# Designing a minibinder for a Treponema tetratricopeptide repeat protein

The binder covers a broad, mostly helical surface of a tetratricopeptide repeat protein from Treponema sp. One part of this surface is rich in aromatic side chains interspersed with lysine and arginine, while another offers leucine and alanine among polar neighbours.

Target sequence: MKKIILLFLTTLCLTGCRKTDQAEKFYLSAAKAYNAKDFKNALDMLEKSLKCDRYYLKSRFLKGKLLFFEKDYMNAETEFLWLSSKQKANVDFKLWLLRTYIFGEKKEQASELVQNLLKENSSDWRVYYWKAQLSKSSGDFETYFFCLNRADMYLKESSAVYLDLARTWLELGLSDKSALYYAKAQSLNK

Starting binder, 63 residues: MKTLEELEEEKAEISFDWDFVEYNYFFGSDATDEEKKEAEKELAELYEQFEAVHKLIEEAKAQ

The predicted pose of the binder on its target:
């Protein structure tokens, strides 16, 4: 009796480890395809991963990102909401949810989320960076510039911030200002 | 000679590549310092491509 019960527990443990290992193998294949922008093959591998383990967070996260780049913002939002409910302190999941609201044109939800992110992350340059993008999408360039300067203050000079400013000044027709920010970005990348 | 439509498509492709690099490699929580450094260099290259296409678009609109 005791030996039979131990054998069952050992068999169940090995089966559980194999399920997680299989989910990870499919995830790694999906990640490779995703990084090559082969979203069809990436999605096929993610479906196989989630059949092995429906709670494999890395596969759910990659699925959300894939859906975002496919412009399926409604289904991407579903994934990032679920992920945020599982890891409430995970700022990365919330930043992906924020991007999804911005590109999905859910401005009220984006504004509420960025306000909540600032309450918990008052000096996180990433939150200010994405508040700037929300403001830019609404045509509020004054708030955009203010928030990017705030992001730069906390990041301590980033080529990514200066490149975004350079692109925005170029689009606004001020190529001399664009060139100044591009030169700043180049100095940081050397 | 590229049409305005072809130039706008190129600009959209450059913007997609910009977002992909930035969101996955620069902001990514699992990106290494080396990957973030490479992402910043790639964004600078994408800016040069964006500027070149933007200039051609403005020239085409002026005609």
């Amino acid at each position: 009796m005791k030996k039979i019960i131990l054998l069952f527990l050992t068999t169940l443990c090995l089966t559980g480890c194999r399920k997680t290992d299989q989910a990870e193998k499919f995830y790694l294949s999906a990640a490779k395809a995703y990084n090559a922008k082969d979203f069809k093959n990436a999605l096929d591998m993610l479906e196989k991963s989630l059949k092995c383990d429906r709670y494999y967070l890395k596969s759910r996260f990659l699925k959300g990102k894939l859906l975002f780049f496919e412009k399926d913002y409604m289904n991407a939002e579903t994934e990032f909401l679920w992920l945020s409910s599982k890891q409430k302190a995970n700022v990365d999941f919330k930043l992906w949810l924020l991007r999804t609201y911005i590109f999905g044109e859910k401005k009220e939800q984006a504004s509420e989320l960025v306000q909540n992110l600032l309450k918990e992350n008052s000096s996180d340059w990433r939150v200010y960076y994405w508040k700037a993008q929300l403001s830019k999408s609404s045509g509020d360039f004054e708030t955009y510039f203010f928030c990017l300067n705030r992001a730069d203050m906390y990041l301590k000079e980033s080529s990514a911030v200066y490149l975004d400013l350079a692109r925005t000044w170029l689009e606004l027709g001020l190529s001399d200002k664009s060139a100044l920010y591009y030169a700043k970005a180049q100095s940081l990348n050397k | 000679m590229k049409t305005l439509e072809e130039l706008e498509e190129e600009k959209a492709e450059i913007s997609f590549d910009w977002d992909f690099v930035e969101y996955n490699y620069f902001f990514g929580s699992d990106a290494t310092d080396e990957e973030k450094k490479e992402a910043e260099k790639e964004l600078a290259e994408l800016y040069e491509q964006f500027e070149a296409v933007h200039k051609l678009i403005e020239e085409a609109k002026a005609q």

Binder helix 1 lies mainly across the aromatic part, which includes target Y34, F69, W96 and W130. Helix 2 runs past target L163, L170 and Y182. All structures and binding effects here are computed, not measured. Each round mutates the baseline, meaning the best binder so far.

## Round 1: N24->K

N24->K, in helix 1, is predicted to be severely damaging. The asparagine rests against target Y34 and hydrogen bonds to target Y34 and K65. With lysine, the binder cannot be placed reliably. A longer, positive side chain probably breaks those bonds and repels K65. The baseline stays.

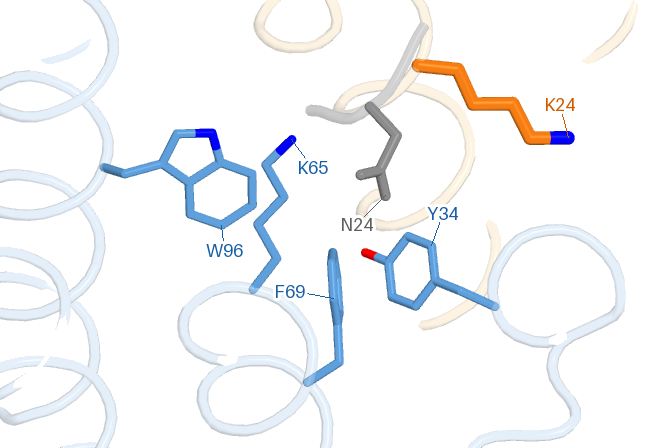
N24->K near target Y34, K65, F69 and W96, with the old side chain gray, the new one orange and target residues blue. Here and below, any dashes link polar atoms that lie close in one sampled model; some don't hold up in repeat predictions, and the text doesn't count them.

## Round 2: K11->G

K11->G leaves predicted binding about the same and is not kept. This helix 1 lysine only grazes target E171, and glycine makes no lasting contact, so there seems to be little to lose.

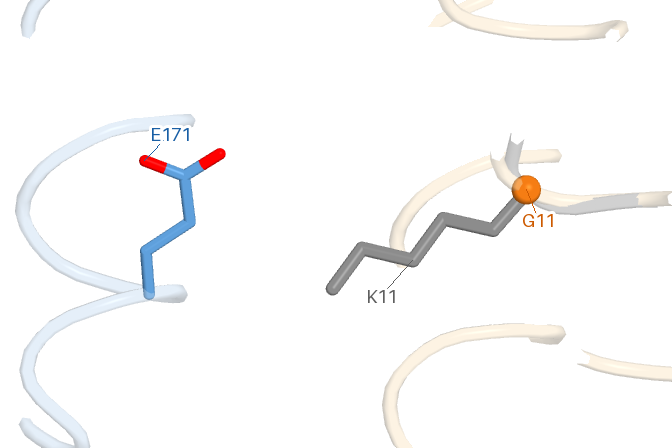
K11->G beside target E171.

## Round 3: F16->L + F26->H

With F16->L + F26->H, both in helix 1, the binder is predicted to bind far more weakly. Binder F16 lies against target K37, F39 and F69, whereas leucine just brushes F69. Histidine at 26 keeps target A160 but trades the contact with target W125 for a hydrogen bond to target S158.

Binder E22 and F27 also lose their packing against target Y129 and W130, respectively, although binder D19 gains a salt bridge to target R167. Reduced aromatic packing is a plausible cause, but neither mutation can be singled out. Both are dropped.

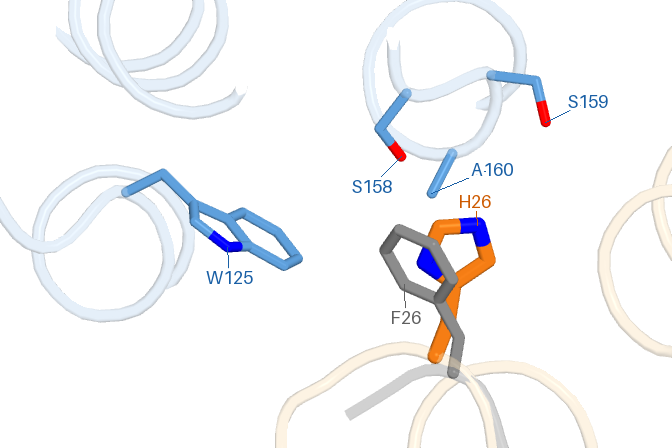
F26->H with target W125, S158, S159 and A160.

## Round 4: Y23->F

With Y23->F, the binder is predicted to bind more tightly. Either ring reaches from helix 1 into the same pocket, formed by target F68, F69, W96, R99, F103 and W130, so the contacts alone do not explain the gain. The tyrosine hydroxyl has no hydrogen bond to the target, and removing it may spare the cost of burying an unpaired polar group. F23 joins the baseline.

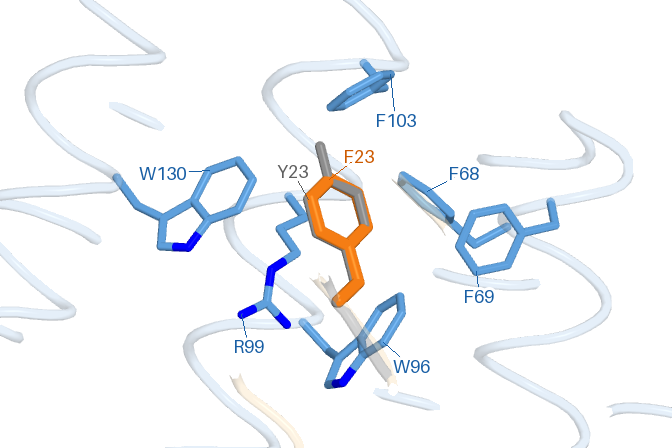
Y23->F among target F68, F69, W96, R99, F103 and W130.

## Round 5: F23->D + S29->D

F23->D + S29->D is strongly disfavored by the calculation. Aspartate at 23 forms a salt bridge with target R99 and a hydrogen bond with target Y34, but loses target F68, F69, F103 and W130. In the binder loop, S29 hydrogen bonds to target D92. Aspartate there puts a like charge beside D92 while pairing with target R126.

The new salt bridges apparently cannot repay the lost packing, the repulsion and the cost of stripping water from a charge. Neither mutation is kept.

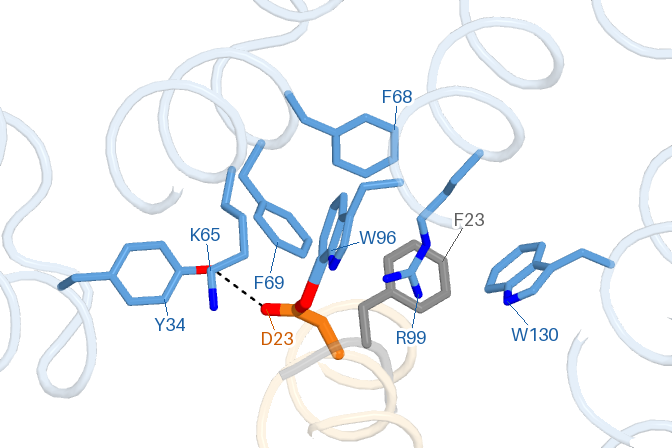
F23->D amid target Y34, F68, F69, W96, R99 and W130.

## Round 6: Y25->L + Y47->R

Y25->L + Y47->R makes the design much less likely to bind, by the model. On helix 2, Y47 touches target L163, A166, R167, L170 and Y182 and hydrogen bonds to target S178. Arginine retains only L163. On helix 1, leucine at 25 gives up a hydrogen bond to target N35. The wider loss at 47 makes it the likelier cause, though it is not tested alone. The baseline is unchanged.

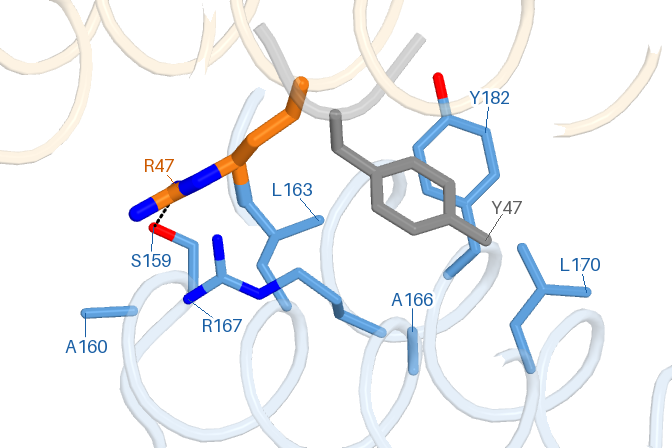
Y47->R with target L163, A166, R167, L170 and Y182.

## Round 7: E48->L

E48->L is predicted to be tolerated, with no real change, and is not carried forward. The helix 2 glutamate both touches and hydrogen bonds to target Y182. Leucine keeps only the packing, which suggests that the bond adds little.

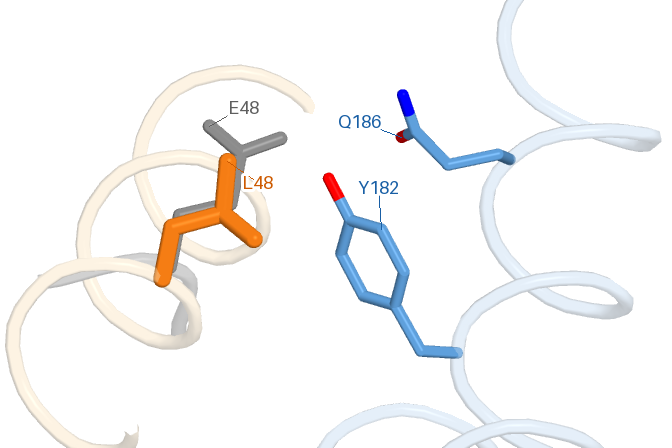
E48->L near target Y182 and Q186.

## Round 8: F20->M + F23->M

For F20->M + F23->M, the prediction is much weaker binding. Methionine at 20 holds most of the ring's partners (target Y34, K37, F39 and F69), while methionine at 23 loses target F68, F69 and F103. Binder Y25 also loses its bond to target N35. Flexible chains may fit this aromatic surface less well than flat, rigid rings, but the two helix 1 effects cannot be separated. Both phenylalanines stay.

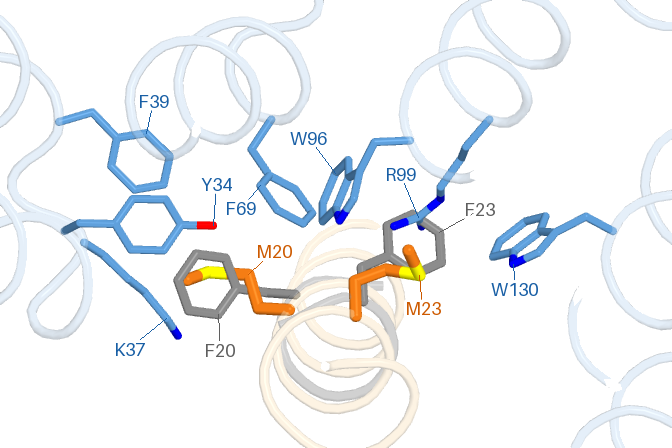
F20->M + F23->M against target Y34, K37, F39, F69, W96, R99 and W130.

## Round 9: F50->L

F50->L is disfavored by the calculation. The helix 2 phenylalanine spans target R167, L170 and E171, and leucine no longer reaches E171. Elsewhere, binder D19 gains a salt bridge to target R167, and a backbone hydrogen bond between binder E40 and target N189 disappears. The smaller side chain probably covers this patch less fully, and F50 remains.

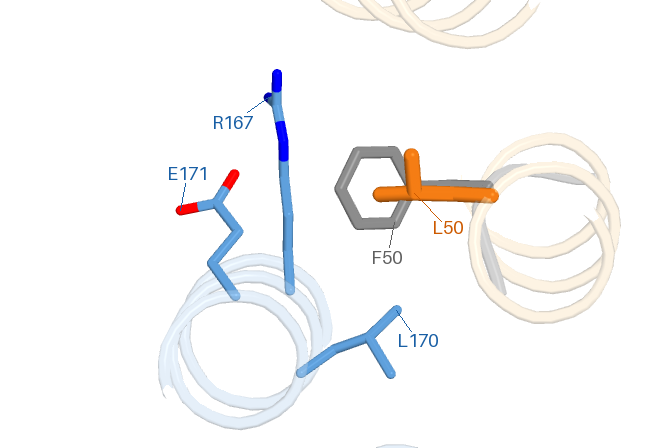
F50->L beside target R167, L170 and E171.

## Round 10: Y25->R + E48->R

Y25->R + E48->R is favored by the calculation. Arginine at 25 has no persistent target contact, and arginine at 48 still leans on target Y182. The hydrogen bonds to target N35 and Y182 both vanish, so the contacts do not account for the improvement. The shift toward positive charge might matter, but neither mutation can take the credit alone. Both enter the baseline.

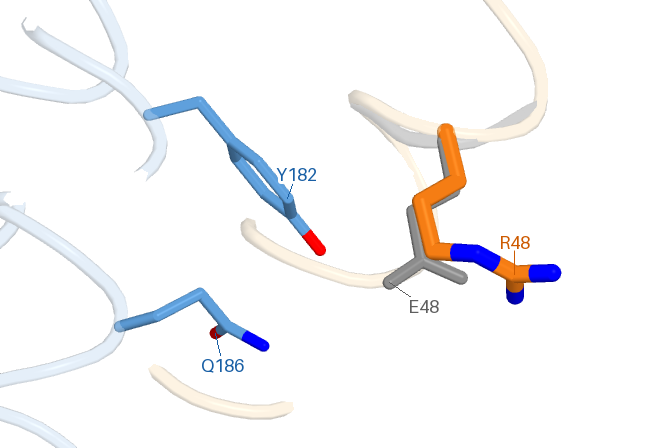
E48->R near target Y182 and Q186.

## Round 11: F16->Y

With F16->Y, the design is about as likely to bind as before, by the model. Tyrosine stays against target F69 and hydrogen bonds to its backbone, but leaves target K37 and F39. The new bond may roughly offset the lost packing. The baseline keeps F16.

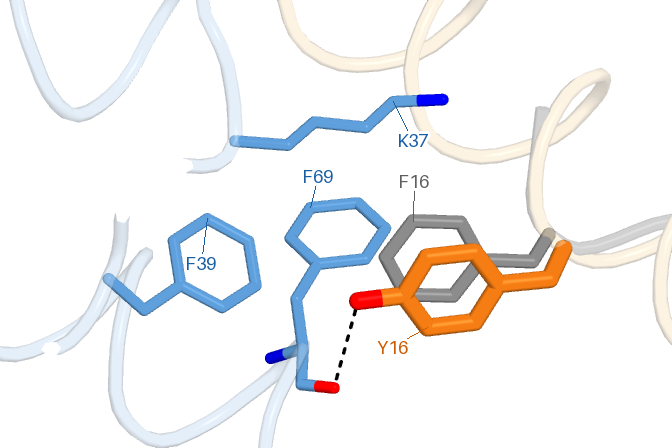
F16->Y with target K37, F39 and F69.

## Round 12: F16->Y + W18->F

F16->Y + W18->F is predicted to be highly damaging. Binder Y16 behaves as in round 11. Phenylalanine at 18, also on helix 1, keeps tryptophan's partners, target L163 and R167, and adds target D164. However, binder E22 parts from target Y129, and binder A44 from target L163. Since F16->Y alone is tolerated, suspicion falls on W18->F or on the combination. The pair is discarded.

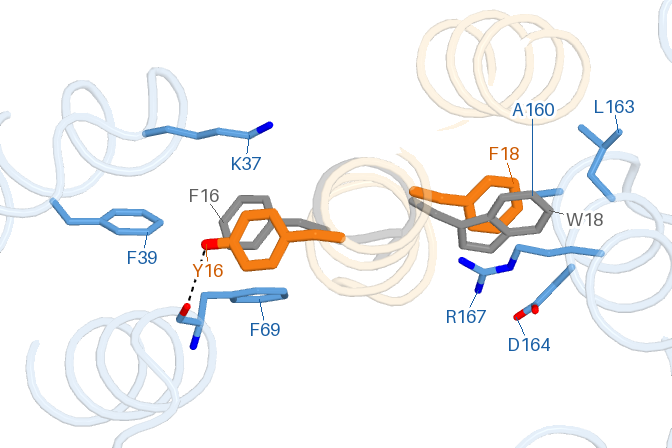
F16->Y + W18->F with target K37, F39, F69, L163, D164 and R167.

## Round 13: W18->F

With W18->F alone, the binder is predicted to bind far more weakly, so this mutation could suffice to explain round 12. Phenylalanine still meets target L163 and R167, and binder D19 gains a salt bridge to R167, leaving no obvious cause among the contacts. Tryptophan's larger ring system may bury more of the same residues. W18 stays.

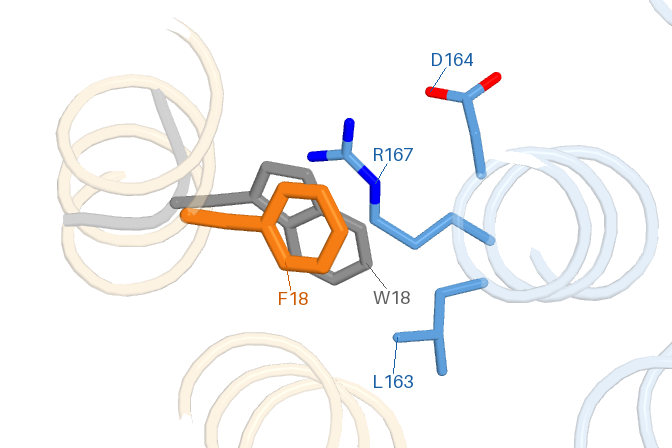
W18->F beside target L163, D164 and R167.

## Round 14: K41->L + R48->K

K41->L + R48->K, both in helix 2, is neither favored nor disfavored by the calculation. Position 41 still touches target N189, and position 48 still touches target Y182. These contacts seem to accept different side chains with some aliphatic length. The pair is not adopted.

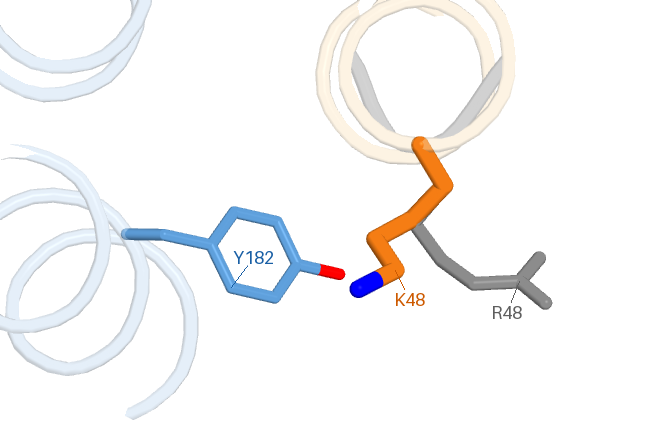
R48->K next to target Y182.

## Round 15: N24->Y + E40->H

N24->Y + E40->H leaves the design far less likely to bind, by the model. In the baseline, binder N24 hydrogen bonds to target Y34 and K65, while E40 on helix 2 bonds to target S158 and the backbone of target S159. The variant has no dependable bound arrangement. That echoes round 1 and suggests a closely fitted polar site at 24, though the histidine may contribute. Neither mutation is kept.

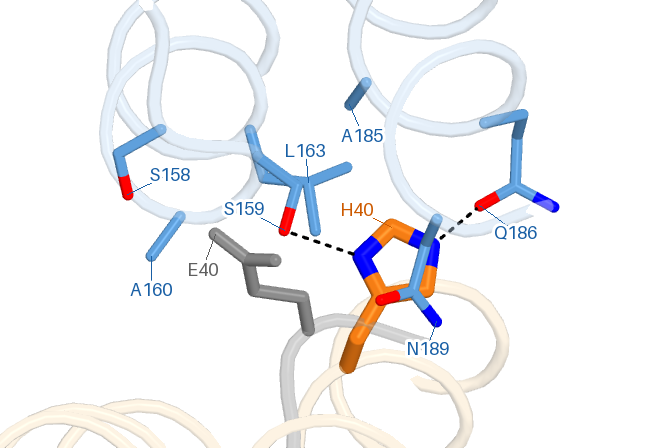
E40->H near target S158, S159, A160, L163 and N189.

## The resulting design

The best design comes from round 10 and carries Y23->F + Y25->R + E48->R. It is predicted to bind more tightly than the start, and its interface is modelled with confidence.

Final sequence: MKTLEELEEEKAEISFDWDFVEFNRFFGSDATDEEKKEAEKELAELYRQFEAVHKLIEEAKAQ

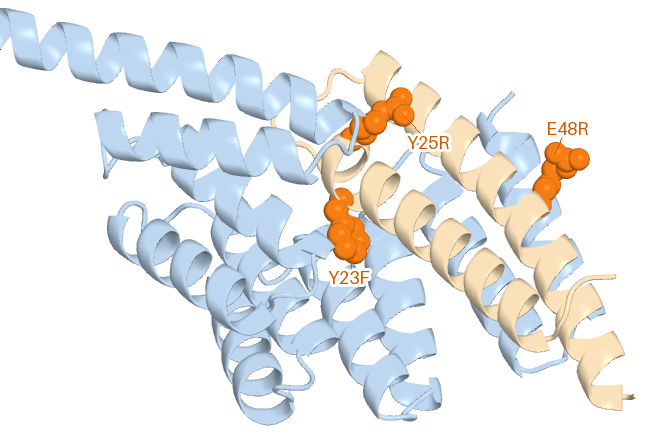
The final complex, with the target pale blue, the binder pale orange and the side chains from Y23->F + Y25->R + E48->R as orange spheres.

## What this target wants from a binder

The predictions favor large aromatic side chains on both binder helices. Single mutations give the clearest evidence: phenylalanine over tyrosine at 23, tryptophan over phenylalanine at 18, and phenylalanine over leucine at 50. Position 16 accepts phenylalanine or tyrosine. Contacts and paired mutations also support keeping binder F20, F26 and Y47, while binder F27 is well packed but untested.

Among polar binder positions, the model favors asparagine at 24, where it bonds to target Y34 and K65. Positions 11, 41 and 48 appear permissive, and arginines at 25 and 48 are favored as a pair.

The predictions argue against shrinking the central rings, putting a charge into the aromatic pocket at 23, or placing a long or bulky side chain at 24. They also caution against trading packing for salt bridges, which appear in several strongly disfavored variants.